Client: The target is an insect protein annotated as calcium/calmodulin-dependent protein kinase type II alpha chain-like, possibly just one domain of it: MAVPMACTRFSDNYDLKEELGKGAFSVVRRCVQKSTGLEFAAKIINTKKLSARDFQKLEREARICRKLQHPNIVRLHDSIQEENFHYLVFDW

The starting binder is a nanobody, numbered sequentially along its chain: QVQLVESGGGLVQVGGSLRLSCVVSGSVFYPSTMGWYRQAPGKRREMVADIFFDGDADYAGSVKGRFTISRDNAKKTSYLQMNNVKPEDTGVYYCRLEFLFDYWGQGTQVTVSS

The two are predicted to dock like this:
């Protein structure tokens, strides 16, 4: 069984749009889910530039986001890890 | 719209204590990480302490046992308690709020004198 090396699961399902903001190792862009037309915010993290500490911080953040259901908390819609990037998709 | 305002910086003698505060203003309540970073003249900005939304904290090795970070989510405030300060703690201390967007305060000077 051969796995395509150039497959990008994120771009198969979402279209990236304008930048909404950025952090030290991430950019936040608006994105549109192809199947539904719904809009989200994608936090795009270059995982090859992360220190081990930064990676642990991102994992903790994701776990906290998945566990919290609170009226004023932004919900995590999707989490997609690729070879060089990790995409966190939030309701927008 | 989101602003971070640091306070509590100033002059402190070696071995003394100082408490920094950072208040976040604005409308959005995130499951954010709040942090304190510092920059000495001629050096890169370095992490001092982080505190996650659930209250779990991490520290740089150089400050463990001397500094304590805490947060009050109801007041959208983080605190850095600096005890037993050393000359190498001198620098500009910056508050950071990170989640979707990365926000920084303007910094507050801490100067440790003998």
């Amino acid at each position: 069984m051969a796995v395509p090396m150039a497959c990008t699961r994120f771009s198969d399902n979402y279209d990236l749009k304008e930048e909404l903001g950025k952090g030290a190792f991430s950019v936040v862009r608006r994105c549109v889910q192809k199947s539904t037309g719904l809009e989200f915010a994608a936090k795009i993290i270059n995982t090859k530039k992360l220190s081990a500490r930064d990676f642990q911080k991102l994992e903790r953040e994701a776990r906290i986001c998945r566990k919290l259901q609170h009226p004023n908390i932004v919900r995590l819609h999707d989490s997609i890890q690729e070879e060089n990037f990790h995409y966190l998709v939030f309701d927008w | 719209q989101v602003q971070l305002v640091e306070s509590g910086g100033g002059l402190v003698q070696v071995g003394g204590s100082l408490r920094l505060s950072c208040v976040v203003s604005g409308s959005v309540f995130y499951p954010s990480t709040m942090g304190w970073y510092r920059q000495a003249p001629g050096k890169r900005r370095e992490m001092v302490a982080d505190i996650f939304f659930d209250g779990d904290a991490d520290y740089a090795g150089s400050v463990k046992g001397r500094f304590t970070i805490s947060r009050d989510n109801a007041k959208k405030t983080s605190y850095l308690q600096m005890n037993n300060v050393k000359p190498e703690d001198t620098g500009v201390y910056y508050c950071r709020l990170e989640f979707l967007f990365d926000y920084w305060g303007q910094g507050t000077q801490v100067t440790v004198s003998s």

Where does it sit?

Consultant: CDR1 lies on a hydrophobic patch around target Leu68, Ile73 and Val74. CDR2 faces a helix carrying target Arg53, Lys57 and Arg60, and CDR3 reaches from that helix to the strands bearing target Val28 and Phe90. All structures and outcomes here are computed, with no laboratory measurement behind them. Each variant is compared with the reference, the best design so far.

Client: What does Asp50Ser/Asp58Thr do in CDR2?

Consultant: It is predicted to weaken binding. Binder Asp50 forms salt bridges with target Arg53 and Lys57, and Asp58 with target Arg60. The neutral replacements leave no reliable pose, perhaps because this basic helix needs some opposing charge.

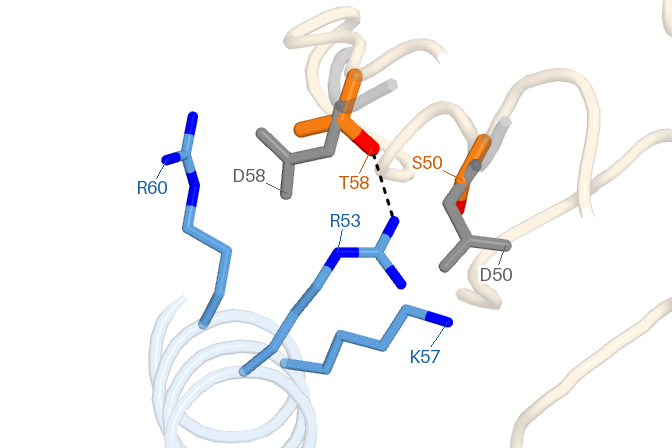
Asp50Ser/Asp58Thr near target Arg53, Lys57 and Arg60, with old side chains gray, new ones orange and target residues blue. Here and below, any dashes link polar atoms that lie close in one sampled model; the description keeps to bonds found in a majority of the models.

Client: And Phe29Tyr/Pro31Ser in CDR1?

Consultant: The pair is predicted to be harmless, and the reference stays. Binder Phe29 rests on target Ile73, while Tyr29 only grazes Asn72. Ser31 gives up the proline's packing on target Leu68 and Ile73. New contacts may compensate, including binder Phe52 with target Ile64 and binder Phe99 with target Val74.

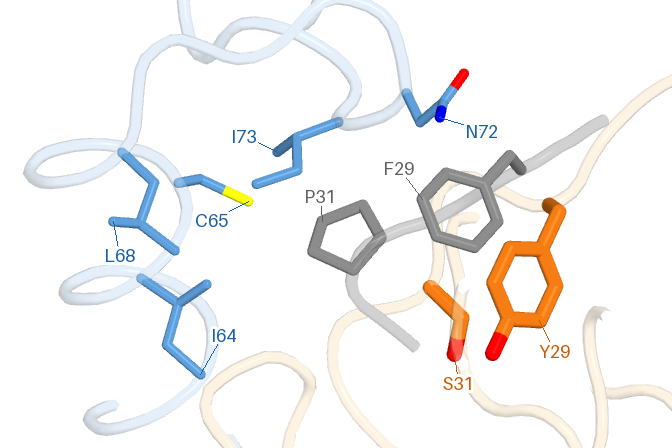
Phe29Tyr/Pro31Ser beside target Leu68, Asn72 and Ile73.

Client: How about Phe52Arg/Asp58Tyr in CDR2?

Consultant: This variant ranks lower, and its placement is uncertain. Binder Phe52 lies against target Lys57 and Arg60, whose long side chains suit an aromatic ring. Arginine brings a like charge there, while Tyr58 cannot form the salt bridge to Arg60. Either could be responsible.

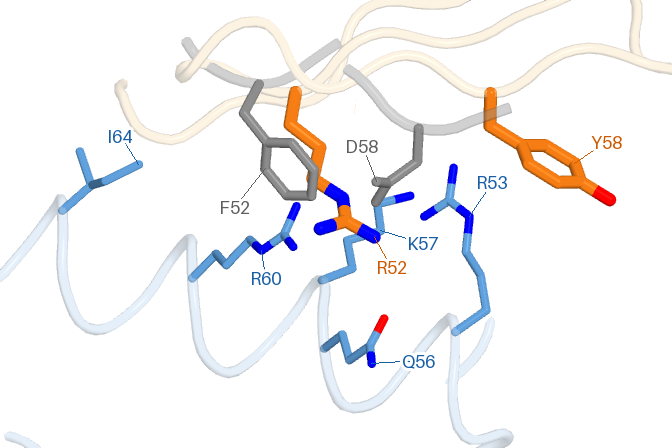
Phe52Arg/Asp58Tyr with target Lys57, Arg60 and Ile64.

Client: What about Leu100Val in CDR3?

Consultant: Predicted binding weakens. Binder Leu100 packs against target Phe90, and with valine the model cannot settle on a pose. The shorter side chain may fit less well in this particular design.

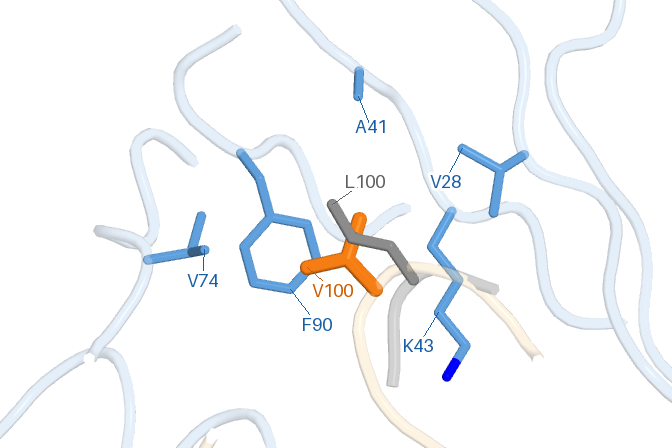
Leu100Val near target Val28, Lys43 and Phe90.

Client: And Arg96Pro, at the base of CDR3?

Consultant: It is predicted to be harmful. Binder Arg96 sits near the like charge of target Lys57, yet removing it this way yields no dependable pose. Proline restricts the backbone and lacks an amide hydrogen, so it may distort the loop.

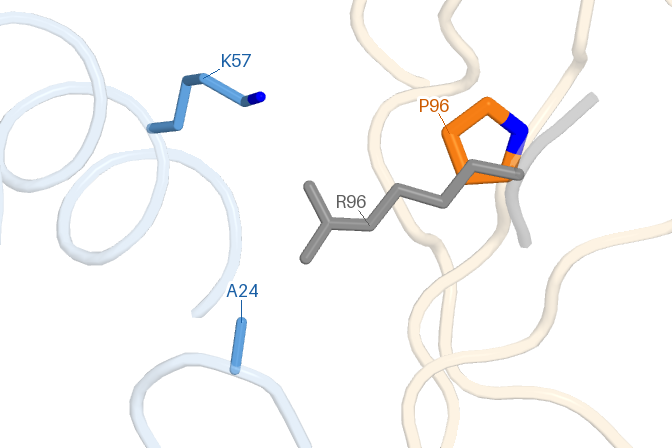
Arg96Pro with target Ala24 and Lys57.

Client: What happens with Phe29Arg/Tyr30Phe in CDR1?

Consultant: It is predicted to boost binding greatly and becomes the reference. Position 29 trades packing on target Ile73 for a backbone-to-backbone hydrogen bond with target Val74. Where Tyr30 packs on Val74, Phe30 only brushes it and Ile73. Binder Phe52 gains target Glu61 and Ile64, and binder Leu100 gains target Lys43. That suggests the whole nanobody seats better, though neither mutation can take the credit alone.

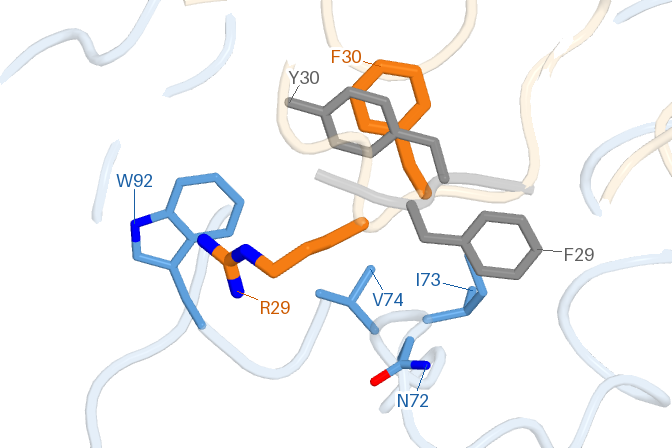
Phe29Arg/Tyr30Phe near target Asn72, Ile73 and Val74, with the old binder overlaid on the new pose.

Client: And Phe30Leu/Phe52Glu, across CDR1 and CDR2?

Consultant: That ranks far lower, with no trustworthy pose. Binder Phe30 makes only light contact, but Phe52 spans target Lys57, Arg60, Glu61 and Ile64. Glutamate might suit the basic residues, yet it loses the ring and approaches acidic Glu61. That is a plausible cause, although Leu30 may contribute.

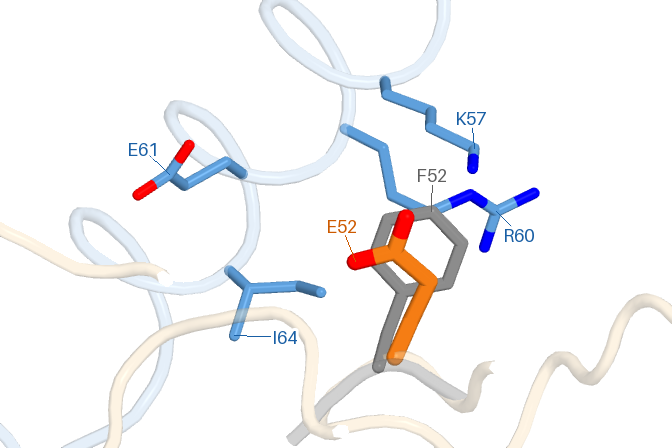
Phe52Glu among target Lys57, Arg60, Glu61 and Ile64.

Client: How does Asp54Met/Leu100Tyr fare?

Consultant: It is predicted to diminish binding sharply. In CDR2, Met54 touches target Ile64 just as aspartate does. In CDR3, Tyr100 keeps the leucine's contacts with target Lys43 and Phe90 and adds Val28 and Ala41. The contacts don't explain the drop, and touching more of the target is evidently no guarantee of a better fit.

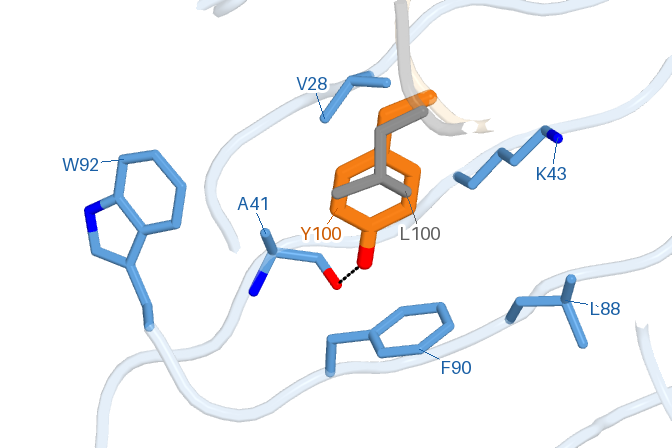
Leu100Tyr with target Val28, Ala41, Lys43 and Phe90.

Client: What of Thr33Pro/Asp102Met, in CDR1 and CDR3?

Consultant: The prediction is much weaker binding, without a clear pose. Binder Thr33 hydrogen-bonds to target Glu61, which proline cannot do. Asp102 skims target Lys22, Gly23 and Ala24, where methionine would replace a charge with a longer, nonpolar chain. Their effects can't be separated.

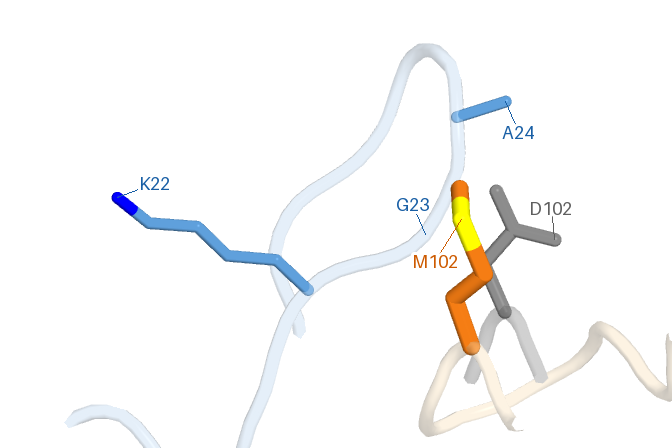
Asp102Met beside target Lys22, Gly23 and Ala24.

Client: And Asp50Asn alone?

Consultant: Predicted binding is essentially unchanged, so the reference stands. The binder's salt bridges to target Arg53 and Lys57 give way to a glancing contact with Lys57, while binder Arg29 gains a hydrogen bond to the backbone of target Asn72. The charge at 50 seems dispensable here, at least when the shape is preserved.

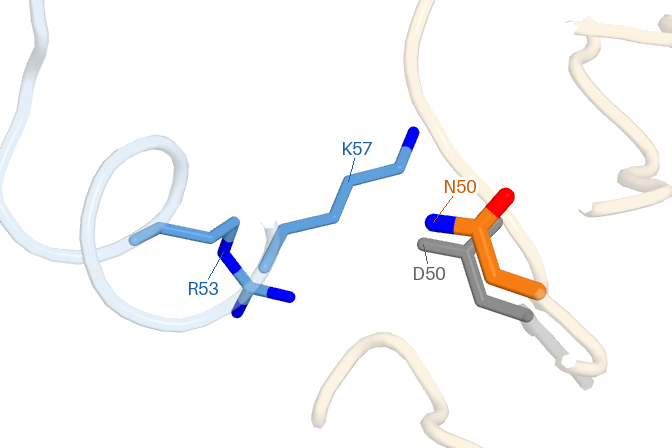
Asp50Asn facing target Arg53 and Lys57.

Client: What about Asp50Thr/Phe53Lys?

Consultant: It ranks far lower, and no convincing pose emerges. Threonine removes the salt bridges of binder Asp50, and lysine puts a charge where Phe53 covers target Leu68 and Ile73. Since asparagine is tolerated at 50, I suspect the lysine, but branched threonine could also fit poorly.

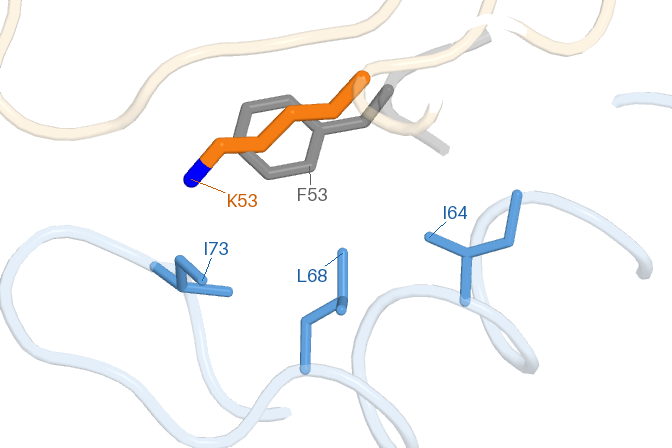
Phe53Lys near target Ile64, Leu68 and Ile73.

Client: And Pro31Asn in CDR1?

Consultant: This is predicted to weaken binding. Binder Pro31 packs on target Leu68 and Ile73. Asparagine keeps Ile73, touches Val74 and hydrogen-bonds to its backbone, but loses Leu68. Proline's rigid, nonpolar ring probably suits this reference better, even though serine is tolerated alongside Tyr29 in the starting design.

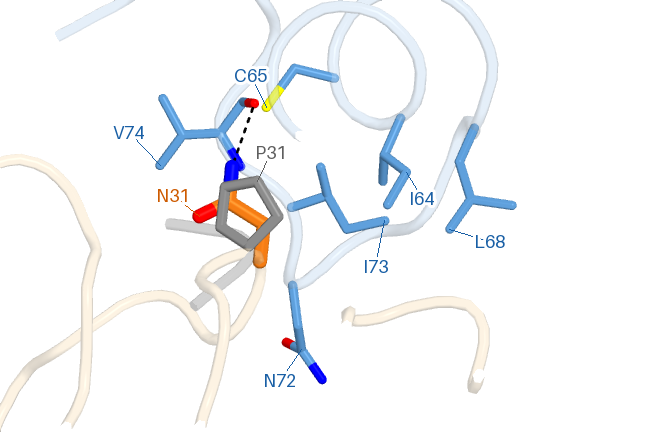
Pro31Asn with target Leu68, Ile73 and Val74.

Client: What does Arg29Gln do?

Consultant: The model predicts it to be harmful. Binder Gln29 loses the backbone hydrogen bond and merely brushes target Asn72, Ile73 and Val74. Binder Thr33 and Phe52 also lose target Glu61. Glutamine has the same backbone atoms, so arginine's side chain presumably helps indirectly, by positioning the loop.

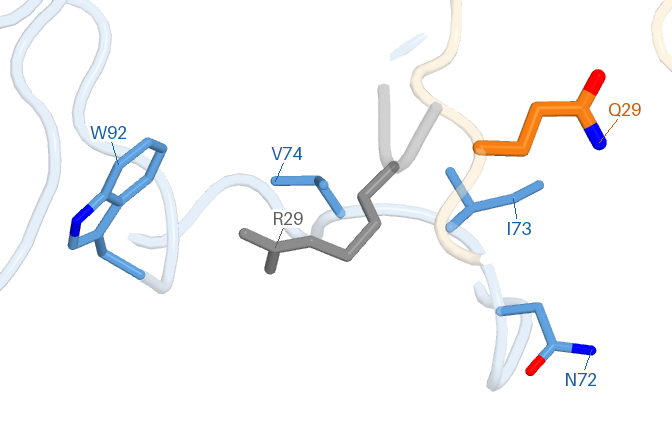
Arg29Gln beside target Asn72, Ile73 and Val74.

Client: How about Asp56Ser/Leu100Val?

Consultant: It is predicted to strengthen binding and is carried forward as the reference. In CDR2, Ser56 replaces a salt bridge to target Arg60 with a hydrogen bond. Val100 keeps target Phe90 but releases Lys43. Binder Arg29 and Phe30 now pack on target Val74, and Phe30 reaches Ala41. Valine alone ranks lower in the starting design, so either Ser56 drives the gain or the altered surroundings now suit valine.

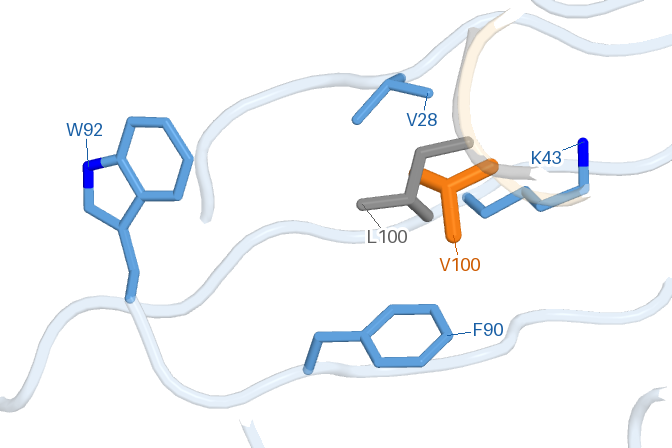
Leu100Val with target Val28, Lys43, Phe90 and Trp92.

Client: And Ser32Asn in CDR1?

Consultant: It ranks higher and becomes the reference. Neither serine nor asparagine makes lasting contact with the target, so contacts offer no explanation. An effect on loop shape is possible.

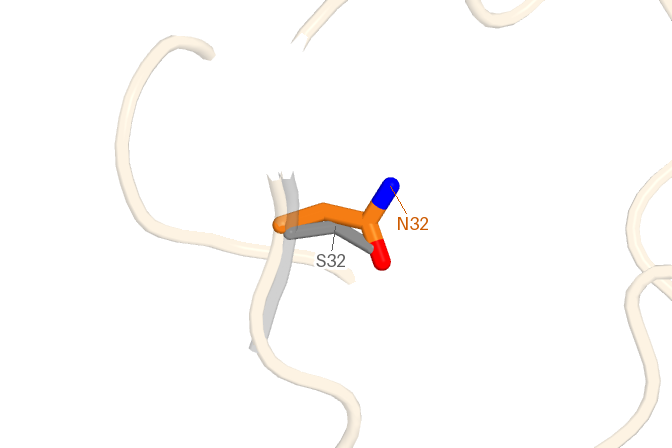
Ser32Asn, with no target residue close enough to draw.

Client: What about Pro31Met/Asp102Ile?

Consultant: That is predicted to diminish binding greatly. Binder Pro31 by now nestles against target Cys65, Leu68, Ile73 and Phe90, whereas Met31 has only a backbone hydrogen bond with Asn72. Ile102 stays on target Gly23 but loses the aspartate's backbone bond to Lys22. Binder Phe30 also leaves target Ala41 and Phe90. CDR1 appears to shift, and added CDR3 packing doesn't compensate, though either mutation could be the cause.

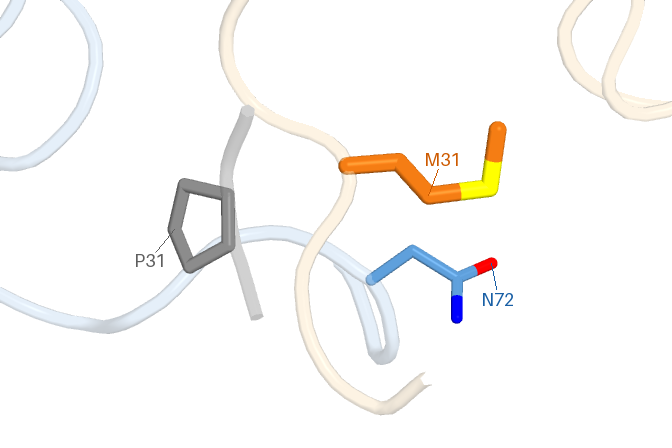
Pro31Met near target Asn72, with the old binder overlaid on the new pose.

Client: Which design is best overall?

Consultant: The one carrying Phe29Arg/Tyr30Phe/Ser32Asn/Asp56Ser/Leu100Val, which ranks far above the start and has a confidently predicted interface: QVQLVESGGGLVQVGGSLRLSCVVSGSVRFPNTMGWYRQAPGKRREMVADIFFDGSADYAGSVKGRFTISRDNAKKTSYLQMNNVKPEDTGVYYCRLEFVFDYWGQGTQVTVSS

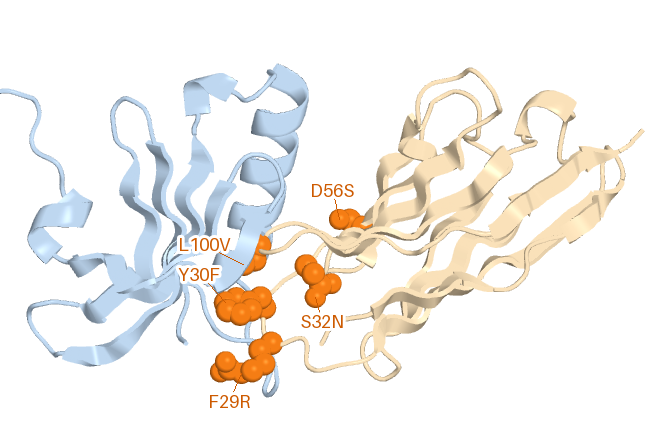
The whole final complex, with the target pale blue, the binder pale orange and side chains that differ from the start as orange spheres.

Client: So what does this target want?

Consultant: The predictions favor a CDR1 fitted closely to the hydrophobic patch, with Arg29 placing its backbone against target Val74, Phe30 and Pro31 packing around target Phe90, and Asn32 behind them. Along the target helix, they favor binder rings at 52 and 53, a Thr33 hydrogen bond to target Glu61, and the acids Asp58 and Glu98 opposite target Arg60 and Lys57. Binder positions 50 and 56 can be neutral and polar. In CDR3, Phe99 and Phe101 supply broad hydrophobic packing, though neither is varied, with a modest aliphatic side chain between them.

They disfavor glutamine at 29, asparagine at 31 and proline at 96. On the weaker evidence of paired mutations, they also disfavor charges at 52 or 53, proline at 33, tyrosine at 100, and giving up Asp58 or Asp102.